Side-chain swaps in a minibinder against a probable 2-phosphosulfolactate phosphatase

The surface this binder covers is mostly an alanine-rich helix and a neighbouring loop on the target, a probable 2-phosphosulfolactate phosphatase from unclassified Elusimicrobiota. The binder, 63 residues long, lays four strands across that patch. Every structure and binding change described here is computed by a model rather than measured.

Target sequence: MSVACEPLEARVWRGRGIVIDLFRFSNTVCALLKSGRRDVRVYAGPAHAAAVKALENGSDLFSEINFPPEVEKYDNSPYLALHACDASRPALIVTNSGSPAVMSLVRAEEILVGCFANMPFVARYCRKNPMDTLIVPACLSYDRGHVEDFICARALADAIEGRDSFLAAVEEIQKSGRVLDFMAGRLETGKKDVELILKNGTMDVVPKVRLSGVHGIVENAVCKD

Starting binder sequence: GIHDHYYDEDPSDVDLDGIYASADADRAFVWLFYYKDEDGRDVLDVVIRYPDGEADVRTYRKR

This is the structural model for those sequences.
Amino acid sequence: MSVACEPLEARVWRGRGIVIDLFRFSNTVCALLKSGRRDVRVYAGPAHAAAVKALENGSDLFSEINFPPEVEKYDNSPYLALHACDASRPALIVTNSGSPAVMSLVRAEEILVGCFANMPFVARYCRKNPMDTLIVPACLSYDRGHVEDFICARALADAIEGRDSFLAAVEEIQKSGRVLDFMAGRLETGKKDVELILKNGTMDVVPKVRLSGVHGIVENAVCKD
Amino acid sequence: GIHDHYYDEDPSDVDLDGIYASADADRAFVWLFYYKDEDGRDVLDVVIRYPDGEADVRTYRKR
Repeated sequence: MSVACEPLEARVWRGRGIVIDLFRFSNTVCALLKSGRRDVRVYAGPAHAAAVKALENGSDLFSEINFPPEVEKYDNSPYLALHACDASRPALIVTNSGSPAVMSLVRAEEILVGCFANMPFVARYCRKNPMDTLIVPACLSYDRGHVEDFICARALADAIEGRDSFLAAVEEIQKSGRVLDFMAGRLETGKKDVELILKNGTMDVVPKVRLSGVHGIVENAVCKD
Repeated sequence: GIHDHYYDEDPSDVDLDGIYASADADRAFVWLFYYKDEDGRDVLDVVIRYPDGEADVRTYRKR
């Protein structure tokens, strides 16, 4: 098991890849599954998501990327996904770093999404299903200053190996200034999102992504019938 | 359905006026998305939505 240092590692990885995008993609994906959505799809870029949204009629789009004003969307917010949405509708998600990172794992046998909220459940899943594992901080191919992805990746690696470093990881993120930087310009939703993001074991889902052409299909790897 | 097309062409060289004129003739709507890929290359995606419920997604990027 290792944490990726370069984007190329994800593109060539053949085992299990676990993508971490702490602010906010990983938490939004967990929230979409936790809220009961049965049809969740990830896109590498906004064009295909926009085209699908226009043609499908009735899907919800989650993204912080700018779209034409006639394309209705929610912000990439786990709070909105849990509390402000009709979970009976299909969900489309495309983001600046997390969704391209997932879609880059083109050779991986298995693709998971991890964050603090689902960390104990991902760790349990990985121990029950042994496989060579690469943890991929999404910031590698976007903005390496998003240090929270590296910090969470290390905490997940520890959790898979039976060590608990969650509280130390949160403290390190808070000292980094990233929470303040993230919340700049996101007054209401930003605070609610951070409250969800910096908690451990609150979302009992393990998002697993199956690549299918231009999108990834998200299912819960530990879903009951 | 949605049909993908890939072009080895710099986004700055794309004939946008030609794309809009052709789309207008077909009563189609055009969306543009400019971004940089993971290698820092400029990319343009053009979404063309037709009245019959078909769409083209054209990706312009110089290798």

Each candidate makes one swap in the parent, meaning the best binder so far.

What is the net effect on predicted binding when the starting design takes the swap I2F?

Result: a net loss. On the binder's first strand, I2 rests against A51, V52 and L55 of the target helix. The model cannot place the phenylalanine version with confidence, so its contacts are unknown. A rigid ring may fit this nonpolar spot less well than a branched aliphatic chain. I2 stays.

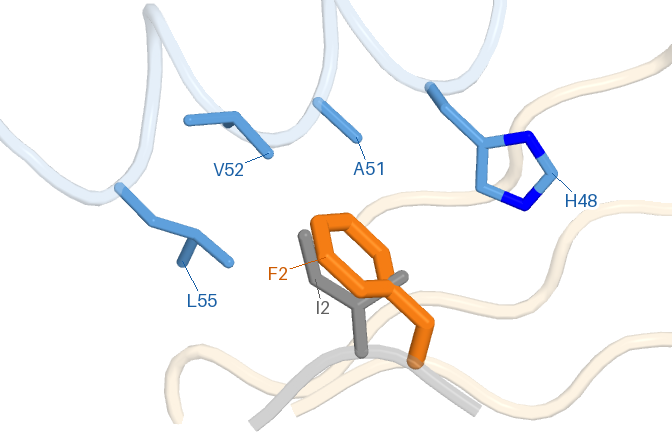
I2F beside target H48, A51, V52 and L55, with the old side chain gray, the new one orange and target residues blue. The close-ups each come from a single predicted structure, whose polar contacts are dashed; the discussion ignores those that don't recur across predictions.

What's the model's binding verdict on F29K?

Result: favorable, with stronger predicted binding. Neither phenylalanine nor lysine at this second-strand position keeps a steady contact with the target, so the contacts do not explain the gain. This candidate becomes the parent.

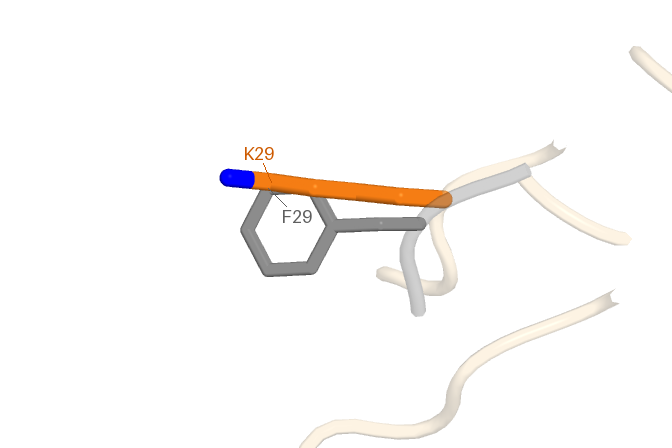
F29K, with no target residue near enough to be drawn.

Is G53F predicted to weaken the interaction between binder and target?

Result: yes, greatly. The binder's G53, on the fourth strand, only grazes target L55, and the candidate has no reliable pose. Glycine takes up little room and allows unusual backbone angles, so phenylalanine could crowd the target or strain the binder. The swap is dropped.

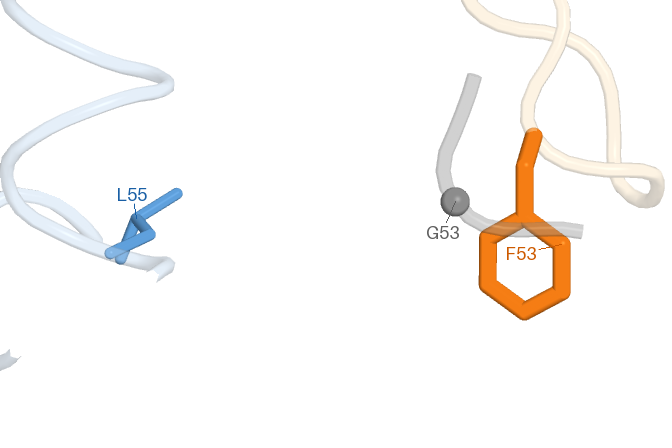
G53F beside target L55.

How does predicted binding change overall with D4W?

Result: a large net loss. In the parent, first-strand D4 lies against target H48 and forms a hydrogen bond with it. The tryptophan candidate's placement is uncertain, but trading a small hydrogen-bond acceptor for a bulky ring plausibly breaks that pairing. The parent keeps D4.

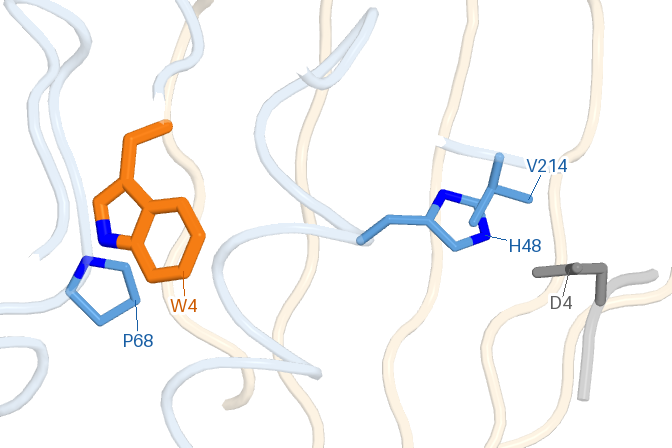
D4W laid onto the parent's pose, with target H48, P68 and V214.

What's the verdict on F33L?

Result: unfavorable, with much weaker predicted binding. From the binder's second strand, F33 spans P46, A47 and A50 on the target helix and F67 and P68 on the target loop. No dependable pose emerges with leucine. It is also nonpolar, so the loss suggests that the ring's size and flat shape matter. F33 remains.

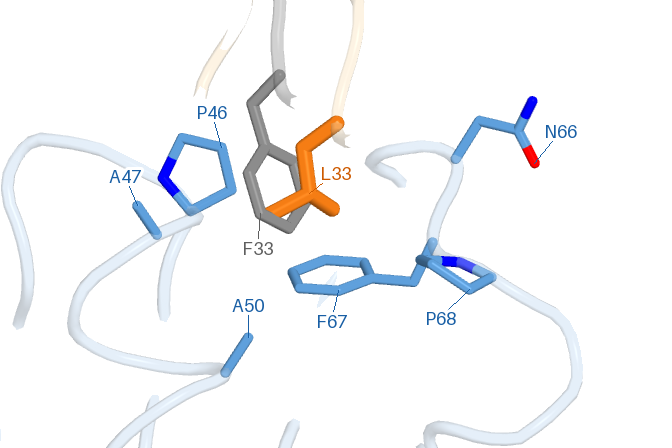
F33L among target P46, A47, A50, N66, F67 and P68.

Does V57Y weaken the modelled interaction?

Result: yes, by a wide margin. The binder's V57 sits on the fourth strand against target H48, the histidine that binder D4 also holds. With tyrosine, the model settles on no trustworthy arrangement, perhaps because a large ring crowds that pair. The parent is unchanged.

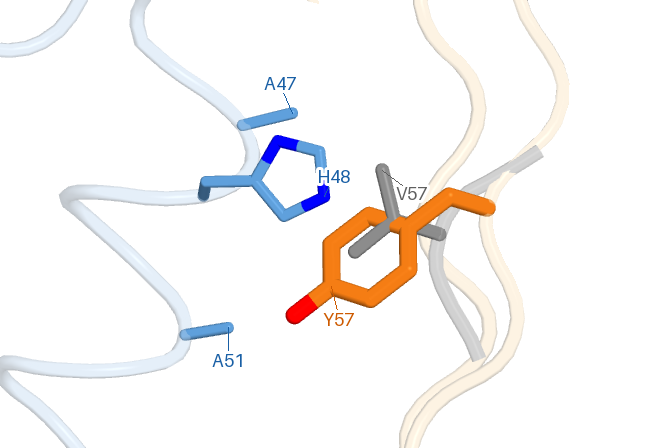
V57Y near target A47, H48 and A51.

What is the net effect of altering the parent with I2A?

Result: a large loss in predicted binding. The candidate cannot be confidently positioned, but alanine's single methyl group is probably too short to cover target A51, V52 and L55 as isoleucine does. Together with I2F, this suggests a need for both reach and the proper shape. I2 is retained.

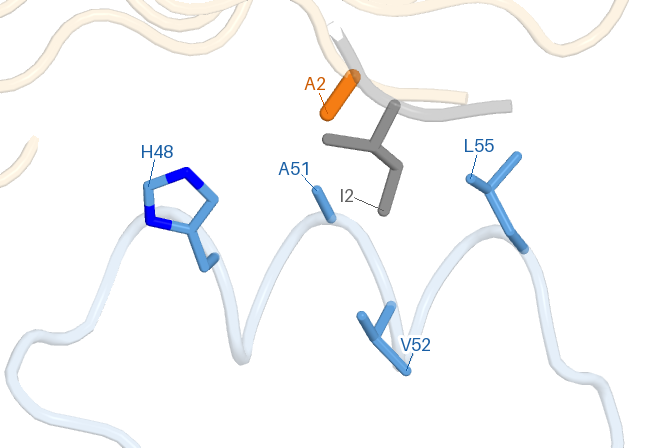
I2A facing target H48, A51, V52 and L55.

How does the model judge binding with D4M?

Result: unfavorably, with far weaker binding expected. Methionine is flexible, but it has no carboxylate to reproduce the hydrogen bond from binder D4 to target H48. The pose is again uncertain, so it is only an inference that the missing polar group matters. The candidate is set aside.

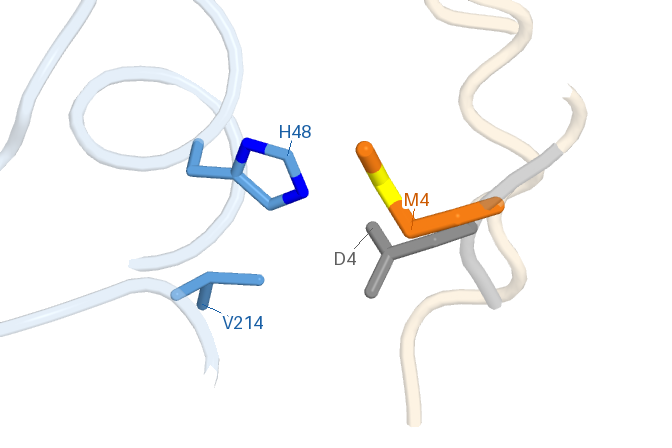
D4M overlaid on the parent's pose, with target H48 and V214.

Is W31F expected to weaken the interaction?

Result: yes, severely. The binder's second-strand W31 touches A50 and A54 on the target helix and P68, E70 and V71 on the target loop, and it forms a hydrogen bond with that E70. Phenylalanine is smaller and lacks the ring NH. The candidate gives no convincing pose, and the loss could reflect either difference. W31 stays.

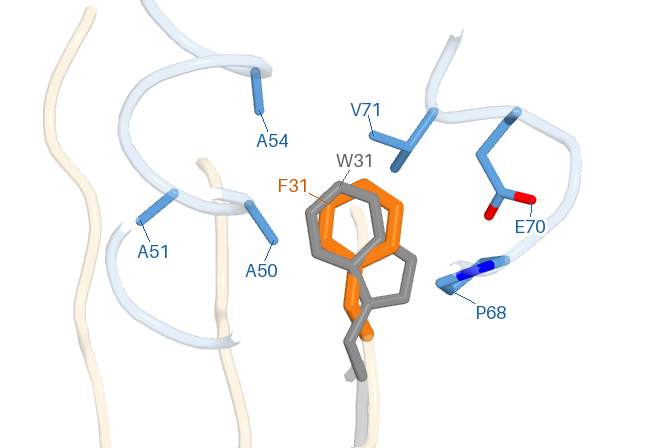
W31F among target A50, A51, A54, P68, E70 and V71.

On balance, what does I2W do to predicted binding?

Result: a net loss. Tryptophan keeps isoleucine's contacts with target A51, V52 and L55 and adds target H48 and V214. Elsewhere, binder Y35 now meets target G45 and P46, and binder E38 meets target S104. These additions do not explain the loss, and they show that touching more of the target need not improve a design. The parent keeps isoleucine.

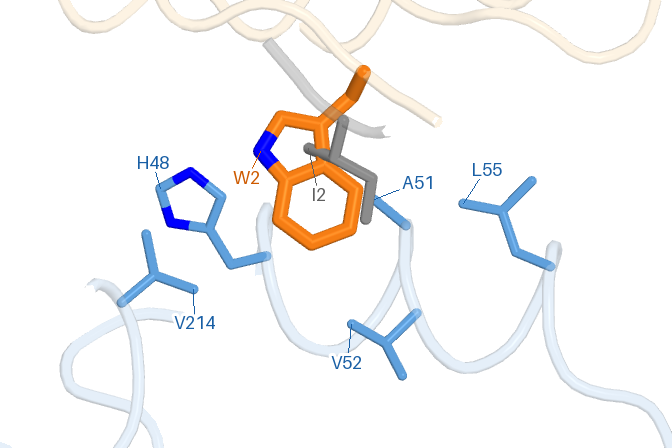
I2W with target H48, A51, V52, L55 and V214.

What's the binding verdict on D4H?

Result: unfavorable, with weaker predicted binding. The new histidine leans on target H48 and reaches target V214, but aspartate's hydrogen bond is gone. Like the tryptophan and methionine swaps, this suggests that a larger side chain cannot make up for that bond. D4 remains.

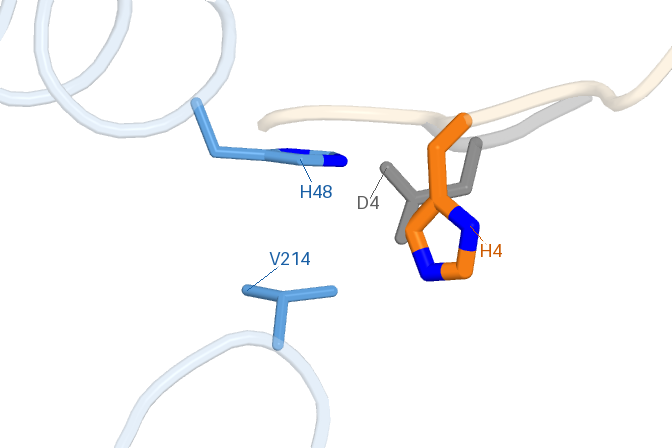
D4H beside target H48 and V214.

Does Y35E weaken the computed interaction?

Result: no, it is predicted to tighten greatly. The binder's Y35, on the second strand, has no consistent target contact in the parent, whereas glutamate settles against target P46 at the start of the helix. A negative charge often suits a helix's amino-terminal end, which may contribute, although the only new contact seen is packing. This candidate becomes the parent, carrying F29K+Y35E.

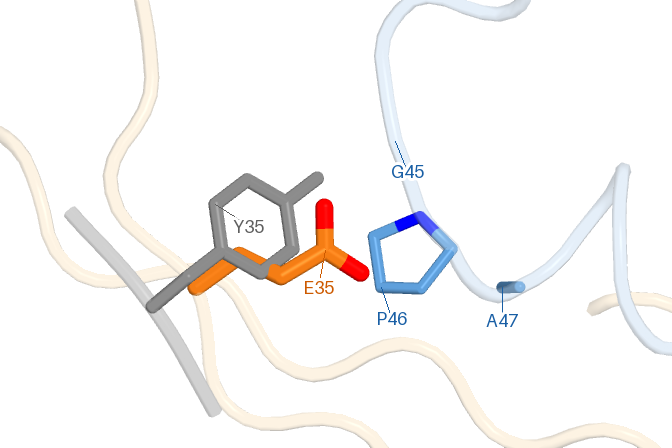
Y35E near target G45, P46 and A47.

What is the net effect when this parent takes F33Y?

Result: a large loss in predicted binding. Tyrosine adds just a hydroxyl to the ring that contacts target P46, A47, A50, F67 and P68, yet the model can no longer place the binder reliably. That nonpolar site may offer the hydroxyl neither room nor a partner. The swap is dropped.

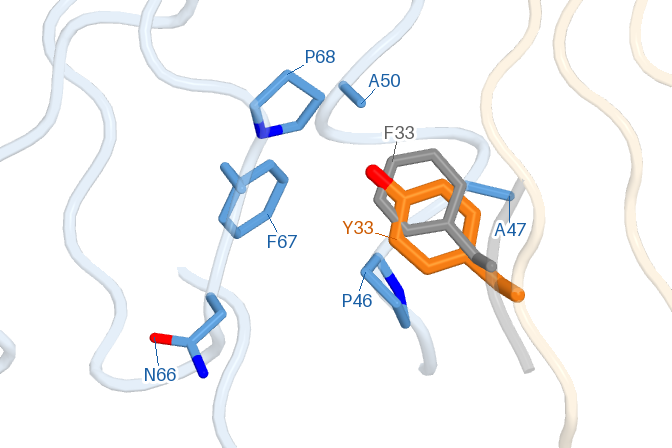
F33Y among target P46, A47, A50, N66, F67 and P68.

What verdict does R49V receive?

Result: favorable, with stronger binding expected. In the current parent, third-strand R49 only brushes target A54 and E70, while valine sits against that A54. A short, nonpolar side chain that favors strands plausibly matches the alanine better than a long, charged one. The new parent carries F29K+Y35E+R49V.

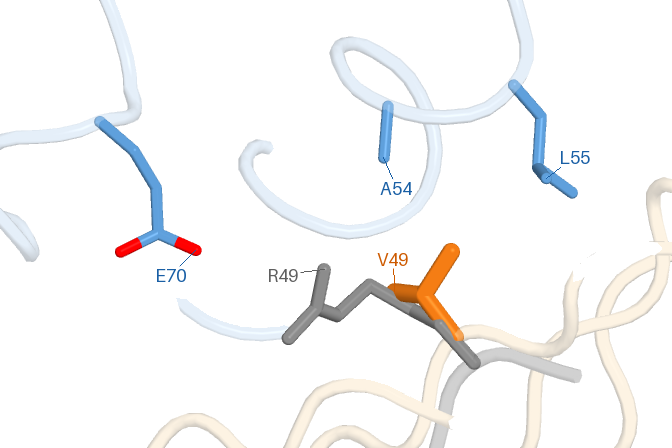
R49V beside target A54, L55 and E70.

Does F33D weaken the predicted interaction?

Result: yes, sharply. Aspartate keeps the contact with target P46 but gives up target A47, A50, F67 and P68. The binder's E35 also loses its hold on target P46. A small, charged group seems unable to bridge this nonpolar gap between helix and loop. F33 stays.

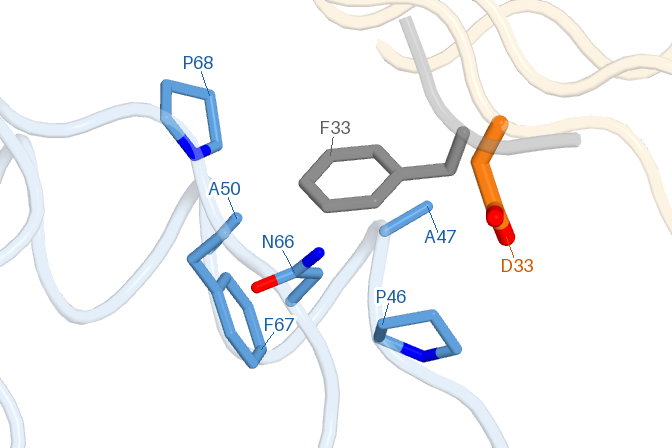
F33D with target P46, A47, A50, N66, F67 and P68.

What is the net effect of F33Y now that the parent includes R49V?

Result: again a large loss in predicted binding. This time the contacts can be read. Tyrosine stays against target P46, A47 and A50 but loses F67 and P68 on the target loop, and binder E35 parts from target P46. This fits the idea that the hydroxyl disturbs the ring's seating. The parent stands.

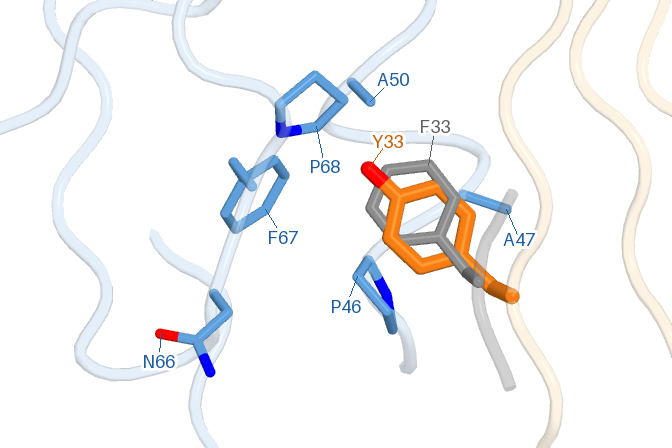
F33Y in the parent carrying R49V, with target P46, A47, A50, N66, F67 and P68.

The best design overall is F29K+Y35E+R49V. It is predicted to bind far better than the start, and its interface is modelled with confidence.

Final binder sequence: GIHDHYYDEDPSDVDLDGIYASADADRAKVWLFYEKDEDGRDVLDVVIVYPDGEADVRTYRKR

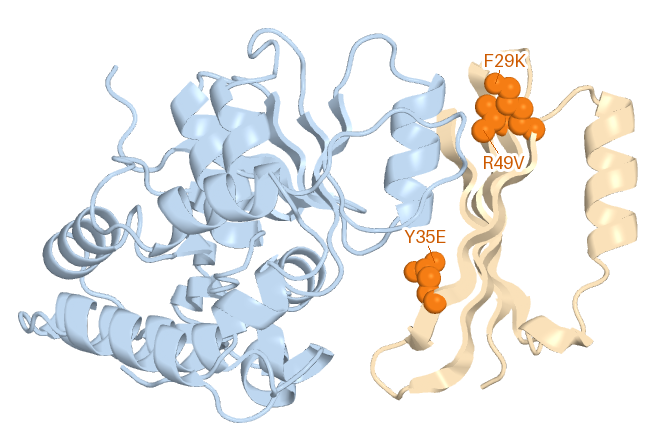
The whole final complex, with the target pale blue, the binder pale orange and the side chains that differ from the start as orange spheres.

Against this target, the predictions favor two aromatic binder residues bridging the helix and loop: tryptophan at 31, with its hydrogen bond to target E70, and phenylalanine at 33. Along the helix they favor branched nonpolar side chains, namely binder I2, V49 and V57. They also favor two acidic binder residues, D4 bonding to target H48 and E35 lying against target P46. Lysine is preferred to phenylalanine at binder position 29 for reasons the contacts leave open. The binder's E38, D45, V47 and A55 touch the target too, but no candidate tests them.

The predictions argue against large rings at binder positions 2, 4, 53 and 57, against shrinking the side chains at 2, 31 and 33, against polar groups at 33, and against giving up the hydrogen bond at 4.